Mutating a helical minibinder against the sulfur carrier protein ThiS

The target was ThiS, a small sulfur carrier protein of thiamine biosynthesis, from a species of Fulvivirga.

Target sequence: MDVSVNHESYQLDETINLQRLIERLDLSESGIAIAINNVIINRSDWRQTQLSDRDNILIIQAVQGG

Starting binder, 84 residues: SETISMEEFDKILDTMVRAFLILKGKDEEPIIEKVKKKLKEKRKELLKEHGVPGKSEISLKTFRKIRKELEKALPEIFEEVLNQ

Predicted starting complex, target first:
């Protein structure tokens, strides 16, 4: 399964949910917002949101000063 | 696809702004529109700098560079809008 994260390609060996992707990327769960195919996904829905082949995932961080 | 259209770029900018403002607790339409307008002005400058002003689509490589610059500018633009 191929997805993009911030317009960079990732290959996944199985179907996973959005929460598992965030964990694999080792991202802090606080201070980020996520959209799939230009639809923002509420944090409470991450575990219930299955990734599909060719999904475009946008991850936005709000942490200031780097 | 090795290119991205300006139409798709507009959708990505709208999503970037809305997602950022949700995190800031400021996802109100007047603020969204002001931040998005300033971010689009910055995009116009960056398109010129990268030698692609007025194109209906750009390479994915150029898009990634410009998107990264826009993402870095977003916190400053947000502060400008709040301080008006």
């Amino acid at each position: 399964m191929d997805v993009s994260v911030n317009h960079e390609s990732y290959q996944l060996d199985e179907t996973i949910n959005l929460q598992r992707l965030i964990e694999r990327l080792d991202l802090s769960e606080s201070g980020i917002a996520i959209a799939i195919n230009n639809v923002i996904i509420n944090r409470s829905d991450w575990r219930q949101t299955q990734l599909s082949d060719r999904d475009n995932i946008l991850i936005i961080q709000a942490v200031q000063g780097g | 696809s090795e290119t991205i259209s300006m139409e798709e770029f507009d959708k990505i900018l709208d999503t970037m702004v809305r997602a950022f403002l949700i995190l800031k607790g400021k996802d109100e339409e007047p603020i969204i529109e002001k931040v998005k307008k300033k971010l689009k002005e910055k995009r116009k400058e960056l398109l010129k700098e990268h030698g692609v002003p007025g194109k209906s689509e750009i390479s994915l490589k150029t898009f990634r560079k410009i998107r990264k610059e826009l993402e870095k500018a977003l916190p400053e633009i947000f502060e400008e809008v709040l301080n008006q």

The site on ThiS was a largely hydrophobic strand surface, including Ala33, Ala35, Leu58 and Ile60, bordered by loops carrying Asn6, His7, Gly31, Asn38, Ile40 and Ala62. The binder laid helix 1 across the strands, while helix 3 met the Asn6 and His7 loop. All structures and binding effects described here were predicted by a model, and none was measured at the bench. Each trial mutated the best binder so far, called the parent, and was judged against it.

1. Alanine 19 to glutamate in helix 1 was paired with phenylalanine 63 to tyrosine in helix 3. The alanine had touched target Ile40 and Ile60, the phenylalanine target His7. Predicted binding was greatly reduced, and the model could not place the binder confidently. Burying a charge among isoleucines was a plausible cause, although the tyrosine may have contributed.

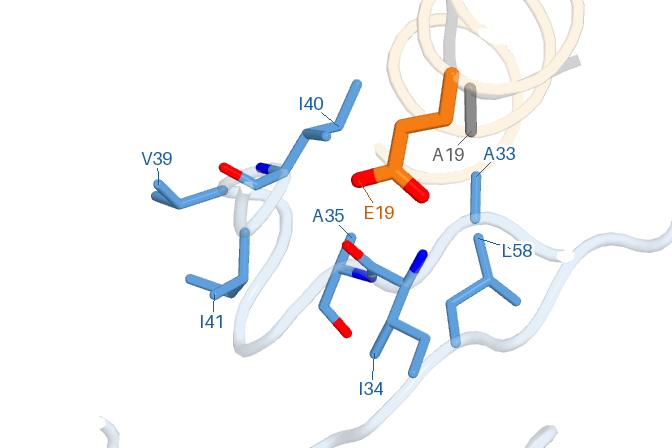
Alanine 19 to glutamate, overlaid on the parent's pose near target Ala33, Ile40 and Leu58, with the old side chain gray, the new one orange and target residues blue. The close-ups each come from a single predicted structure, whose polar contacts are dashed; the text follows the consensus of the predictions, so the two can differ.

2. Alanine 19, resting on target Ile40 and Ile60, was mutated to leucine. The design ranked higher and became the parent. Leu19 kept both contacts and reached target Ala33, Ile34, Ala35 and Leu58, probably filling space that a methyl group had left empty. Binder Leu23 and Glu71 also gained contact with target Ile60, while binder Phe20 left target Ala62.

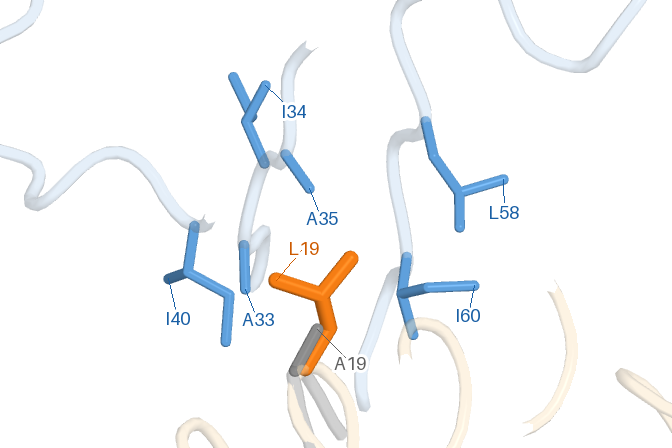
Alanine 19 to leucine, with target Ala33, Ile34, Ala35, Ile40, Leu58 and Ile60.

3. Leucine 19 to isoleucine came with arginine 64 to lysine. The leucine had covered the strand surface, and the arginine, in helix 3, had hydrogen-bonded to the target's His7 backbone and paired with its Glu8. The predicted effect was strongly negative. Lys64 preserved both polar interactions, whereas Ile19 lost target Ile34 and Ala35, which cast suspicion on the isoleucine without isolating it.

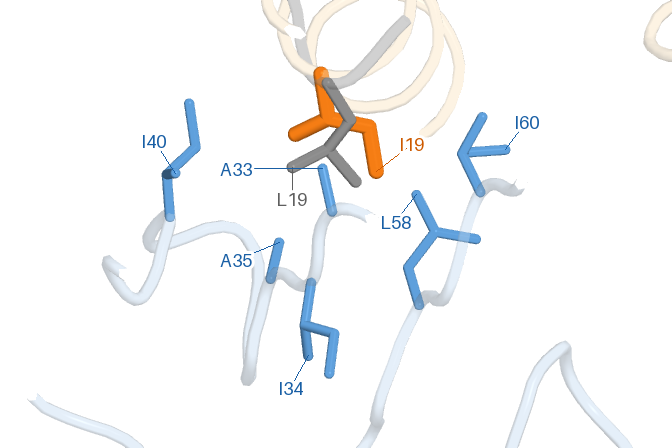
Leucine 19 to isoleucine, with target Ala33, Ile34, Ala35 and Ile40.

4. Phenylalanine 63, which lay against target His7, became glutamine. Predicted binding was reduced. The glutamine only grazed the histidine, suggesting that a broad aromatic face supported that ring better than a flexible amide.

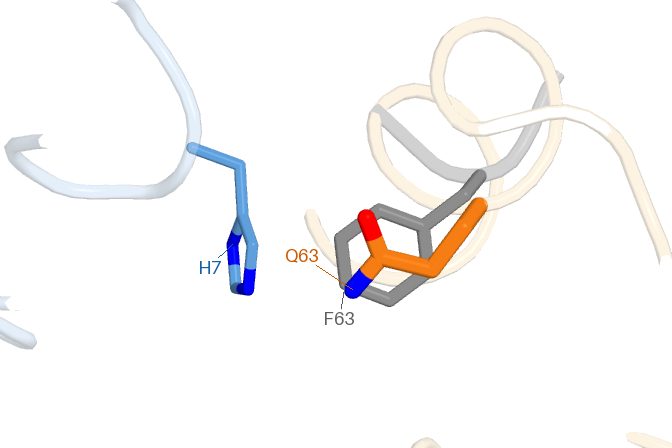
Phenylalanine 63 to glutamine, beside target His7.

5. Isoleucine 12 to valine and phenylalanine 20 to histidine altered helix 1 residues that touched target His7 and Ile60, respectively. The variant ranked lower. Val12 still reached its partner, but His20 had no stable contact. Lost hydrophobic cover over target Ile60 seemed the likelier cause, though the mutations were not separated.

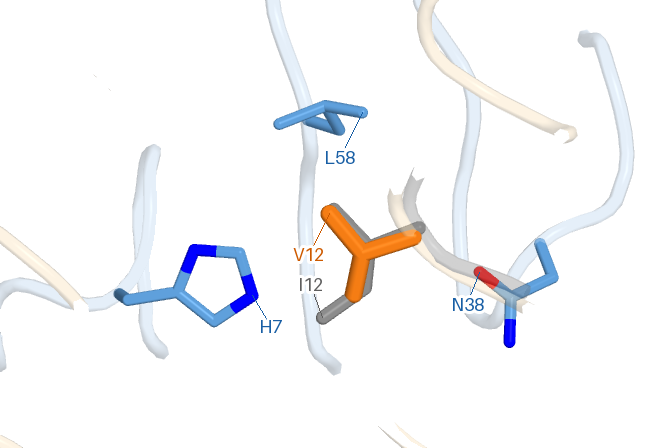
Isoleucine 12 to valine, with target His7, Asn38 and Leu58.

6. Methionine 16, in helix 1 against target Ile60, was mutated to arginine. By the model, this design was much less likely to bind. Arg16 still touched Ile60, but binder Arg64 lost its hydrogen bond to the target backbone and binder Glu71 left Ile60. A charge on this greasy surface may have disturbed the seating of helix 3.

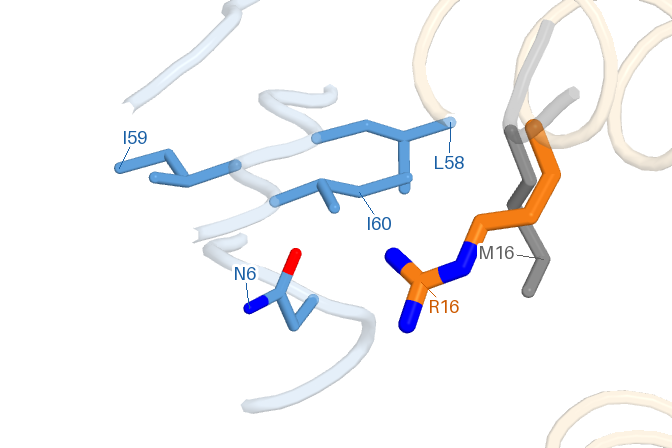
Methionine 16 to arginine, with target Asn6, Leu58, Ile59 and Ile60.

7. Arginines 64 and 67 both became glutamine. The first had engaged the target's His7 backbone and Glu8, the second its Asn6. The change was computed to be unfavorable. Binder Gln64 kept the backbone hydrogen bond without the salt bridge, and Gln67 merely brushed target His7. Lost charge or shorter reach at either position could have been responsible.

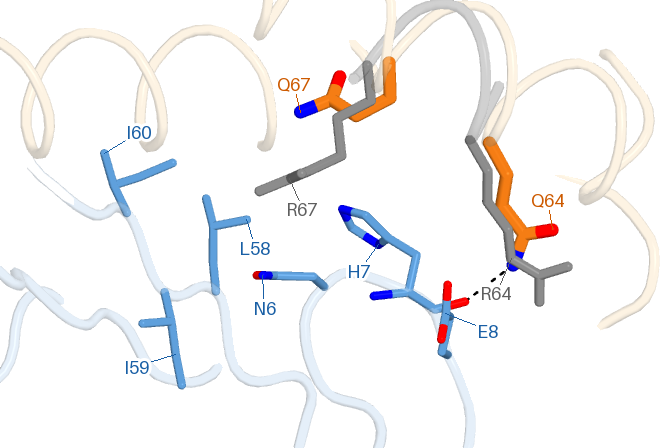
Arginines 64 and 67 to glutamine, with target Asn6, His7 and Glu8.

8. Arginine 67 to histidine replaced the helix 3 side chain lying against target Asn6. The design ranked lower. His67 instead touched target His7 and hydrogen-bonded to it, an exchange that apparently did not make up for losing the arginine.

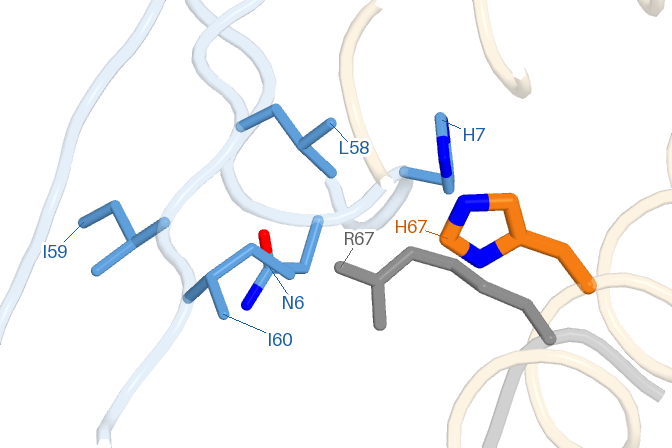
Arginine 67 to histidine, with target Asn6, His7 and Leu58.

9. Leucine 23 in helix 1 was mutated to tyrosine. It had nestled between two target segments, Gly31 to Ala33 and Ile60 to Ala62. Predicted binding was sharply reduced. Tyr23 hydrogen-bonded to target Gln64 but gave up Ile32, Ala33, Ile60 and Gln61, as though the ring were too large to settle between the segments.

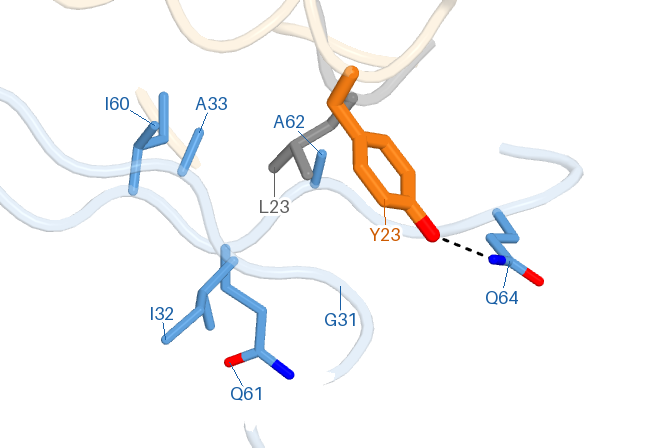
Leucine 23 to tyrosine, with target Gly31, Ala33, Ala62 and Gln64.

10. Leucine 19 to isoleucine was made alone, at the contact with target Ala33 to Ala35, Ile40, Leu58 and Ile60. It ranked far lower, and no reliable binding mode emerged. This mutation was therefore enough for a loss like that in trial 3. Since the two residues are isomers, branching next to the backbone probably suited the surface or the helix poorly.

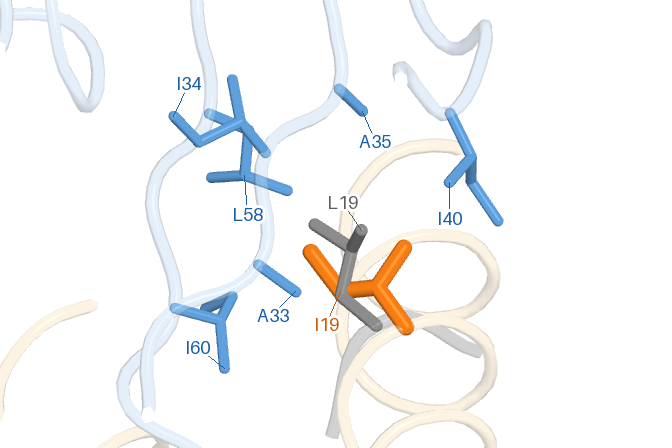
Leucine 19 to isoleucine, with target Ala35, Ile40, Leu58 and Ile60.

11. Leucine 19, on that same hydrophobic patch, became tyrosine. The mutation was computed to be highly unfavorable, leaving the binder's position uncertain. The long, rigid ring and its hydroxyl presumably could not be accommodated where leucine had fitted.

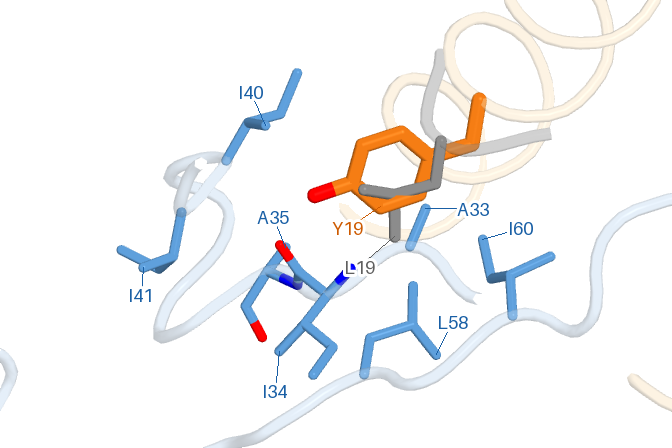
Leucine 19 to tyrosine, with target Ala33, Ile40, Ile41 and Leu58.

12. Lysine 11 to histidine accompanied leucine 19 to isoleucine. The lysine, in helix 1, had only skimmed target Asn38, while the leucine sat on the strands. The predicted effect was strongly negative, with no dependable complex. Isoleucine alone had done likewise, so little could be learned about the histidine.

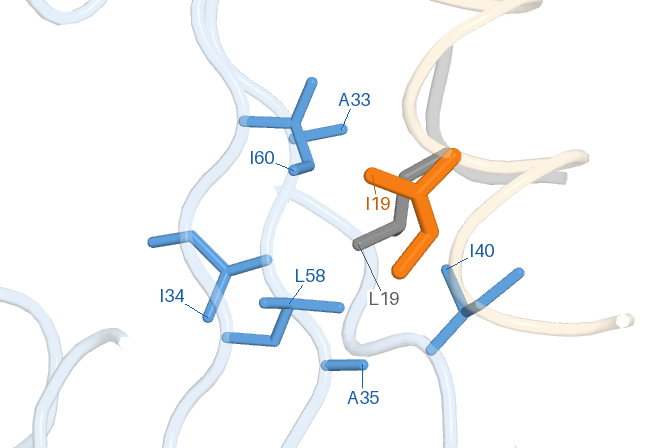
Leucine 19 to isoleucine, with target Ala33, Ile34, Ile40 and Ile60.

13. Isoleucine 22 to arginine was combined with leucine 23 to tyrosine. The isoleucine had touched target Ile40, and the leucine had bridged the target's Gly31 and Ala62 segments. The variant ranked far lower. Arg22 kept Ile40 and hydrogen-bonded to target Asn42, and binder Arg67 and Glu71 gained bonds to the target backbone. Tyr23, however, again missed target Ile32 and Ala33, and the added bonds apparently could not compensate.

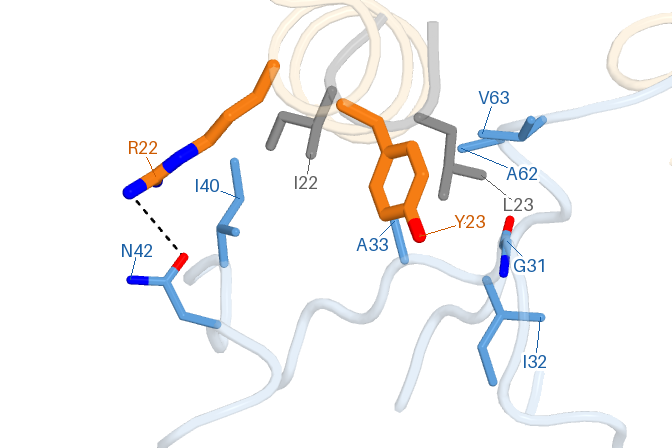
Isoleucine 22 to arginine and leucine 23 to tyrosine, with target Gly31, Ile40, Asn42 and Ala62.

14. Phenylalanine 20 to asparagine and leucine 23 to glycine changed two residues touching target Ile60, the leucine also reaching target Gly31 to Ala33. The model found binding much less likely and gave no trustworthy arrangement. Both mutations removed hydrophobic surface, and glycine may also have loosened the helix.

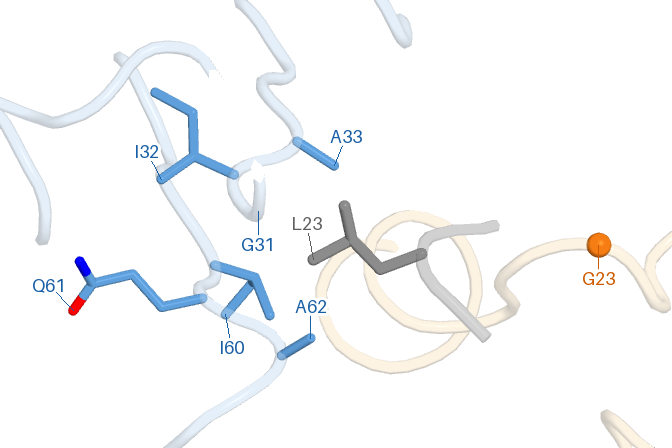
Leucine 23 to glycine, overlaid on the parent's pose near target Gly31, Ala33, Ile60 and Ala62.

15. Leucine 23, between the same two target segments, was mutated to phenylalanine. Predicted binding was greatly reduced. Phe23 touched only target Gly31 and Ala62, suggesting that tyrosine's difficulty had lain in its ring more than its hydroxyl.

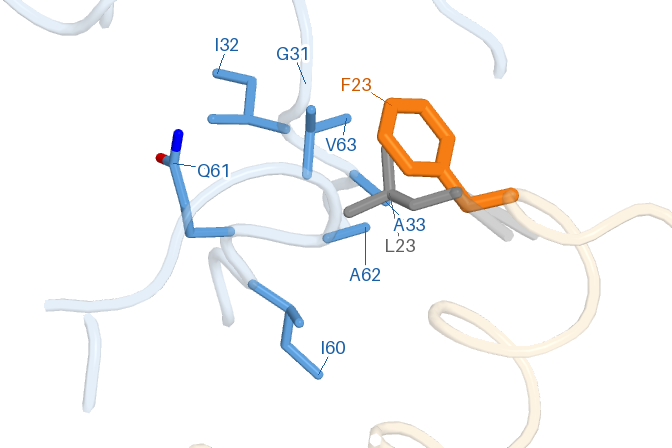
Leucine 23 to phenylalanine, with target Gly31, Ala33, Ile60 and Ala62.

16. Isoleucine 12 to threonine came with arginine 67 to tryptophan. The old residues had touched target His7 and Asn6, respectively. Predicted binding was improved, and both mutations joined Leu19 in the new parent. Thr12 stayed against target His7 and added a hydrogen bond to it, while Trp67 spanned target His7 and Leu58. Binder Lys68 gained a salt bridge to target Glu8, and binder Glu71 left target Ile60. Better enclosure of the histidine was a likely reason, but neither mutation could be credited alone.

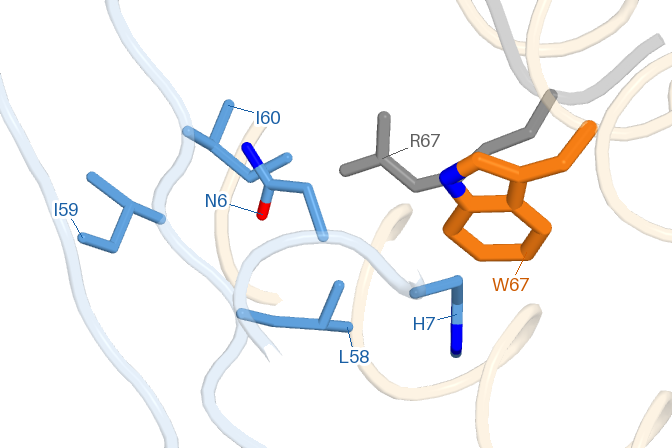
Arginine 67 to tryptophan, with target Asn6, His7 and Leu58.

17. Arginine 64 to histidine was paired with tryptophan 67 to arginine. Arg64 had held the target's His7 backbone and Glu8, and Trp67 its His7 and Leu58. The design ranked far lower. His64 kept the backbone bond and Arg67 hydrogen-bonded to target Asn6, but both salt bridges to Glu8 disappeared, as did the packing of binder Thr15 and Phe20 against target Asn38 and Ile60. The changes in helix 3 seemed jointly to have loosened helix 1.

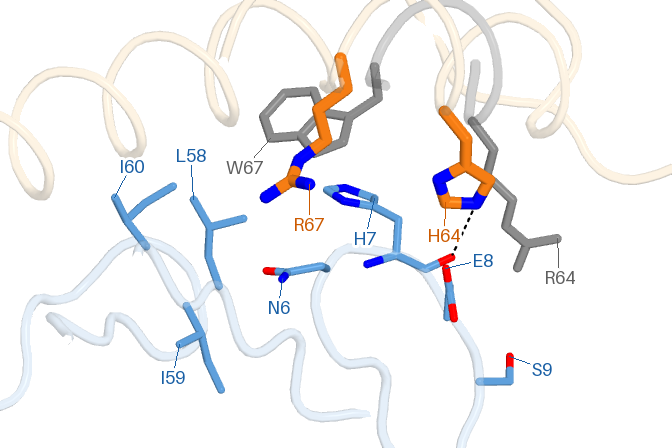
Arginine 64 to histidine and tryptophan 67 to arginine, with target Asn6, His7, Glu8 and Leu58.

18. Leucine 23, still contacting target Gly31 to Ala33 and Ile60 to Ala62, became glutamine. The predicted effect was negative. Gln23 hydrogen-bonded to the target's Gly31 backbone but lost Ile60 and Gln61, and binder Arg64 lost its salt bridge. The amide seemed to fit the space while being too polar to replace leucine.

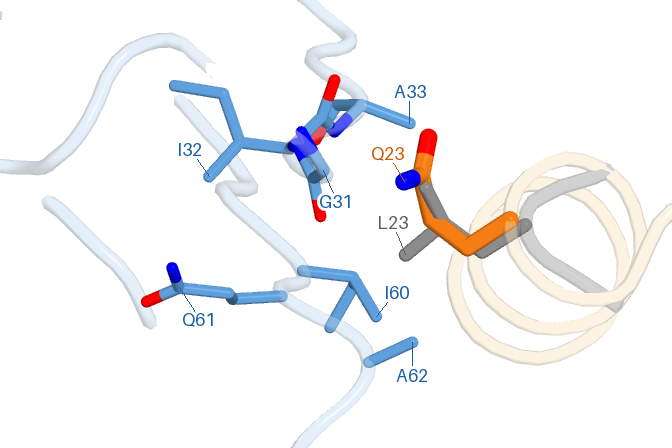
Leucine 23 to glutamine, with target Gly31, Ile32, Ala33 and Ile60.

19. Glutamate 71, in helix 3 and in only glancing contact with target Asn6, was mutated to serine. Predicted binding was essentially unchanged, and the parent was retained. Ser71 made no lasting contact, and binder Lys68 lost its salt bridge to target Glu8, suggesting that neither the glutamate nor that bridge contributed much.

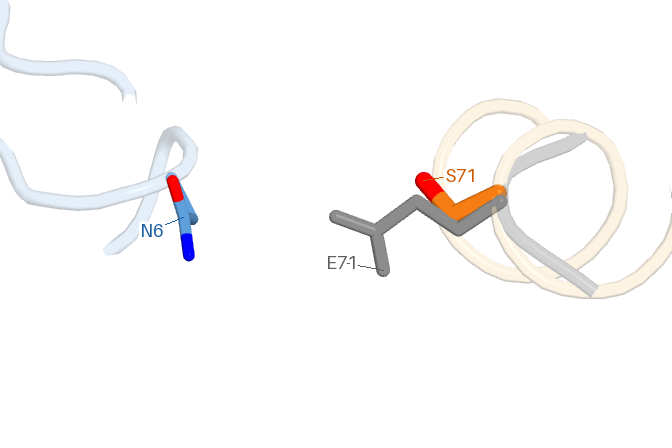
Glutamate 71 to serine, near target Asn6.

The best design came from trial 16 and carried isoleucine 12 to threonine, alanine 19 to leucine and arginine 67 to tryptophan. It ranked far above the start, with a confidently predicted interface.

Final binder: SETISMEEFDKTLDTMVRLFLILKGKDEEPIIEKVKKKLKEKRKELLKEHGVPGKSEISLKTFRKIWKELEKALPEIFEEVLNQ

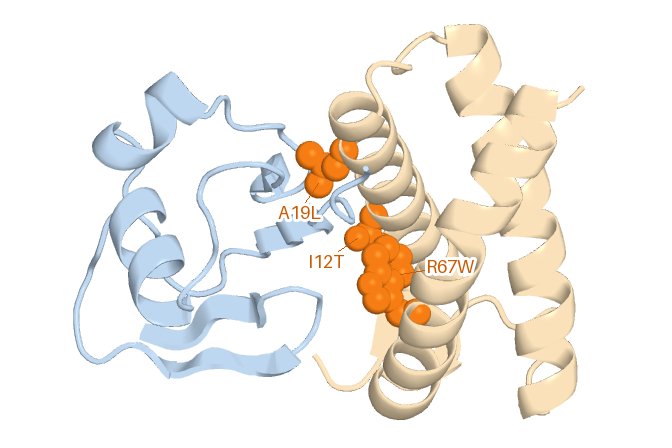
The final complex, with ThiS pale blue, the binder pale orange and the side chains that differ from the start as orange spheres.

The predictions favored a closely fitted hydrophobic face on helix 1. Leucine was preferred at binder position 19, over alanine, isoleucine and tyrosine, and at 23, over aromatic rings and glutamine. Around them, Met16 and Phe20 covered target Ile60, Ile22 met target Ile40, and Thr15 hydrogen-bonded to target Asn38. At target His7, the model favored an aromatic Phe63, the combination of Thr12 and Trp67, and Arg64 reaching both the backbone and neighboring Glu8. It disfavored adding charge over the hydrophobic strands or trading snug nonpolar packing for an extra hydrogen bond.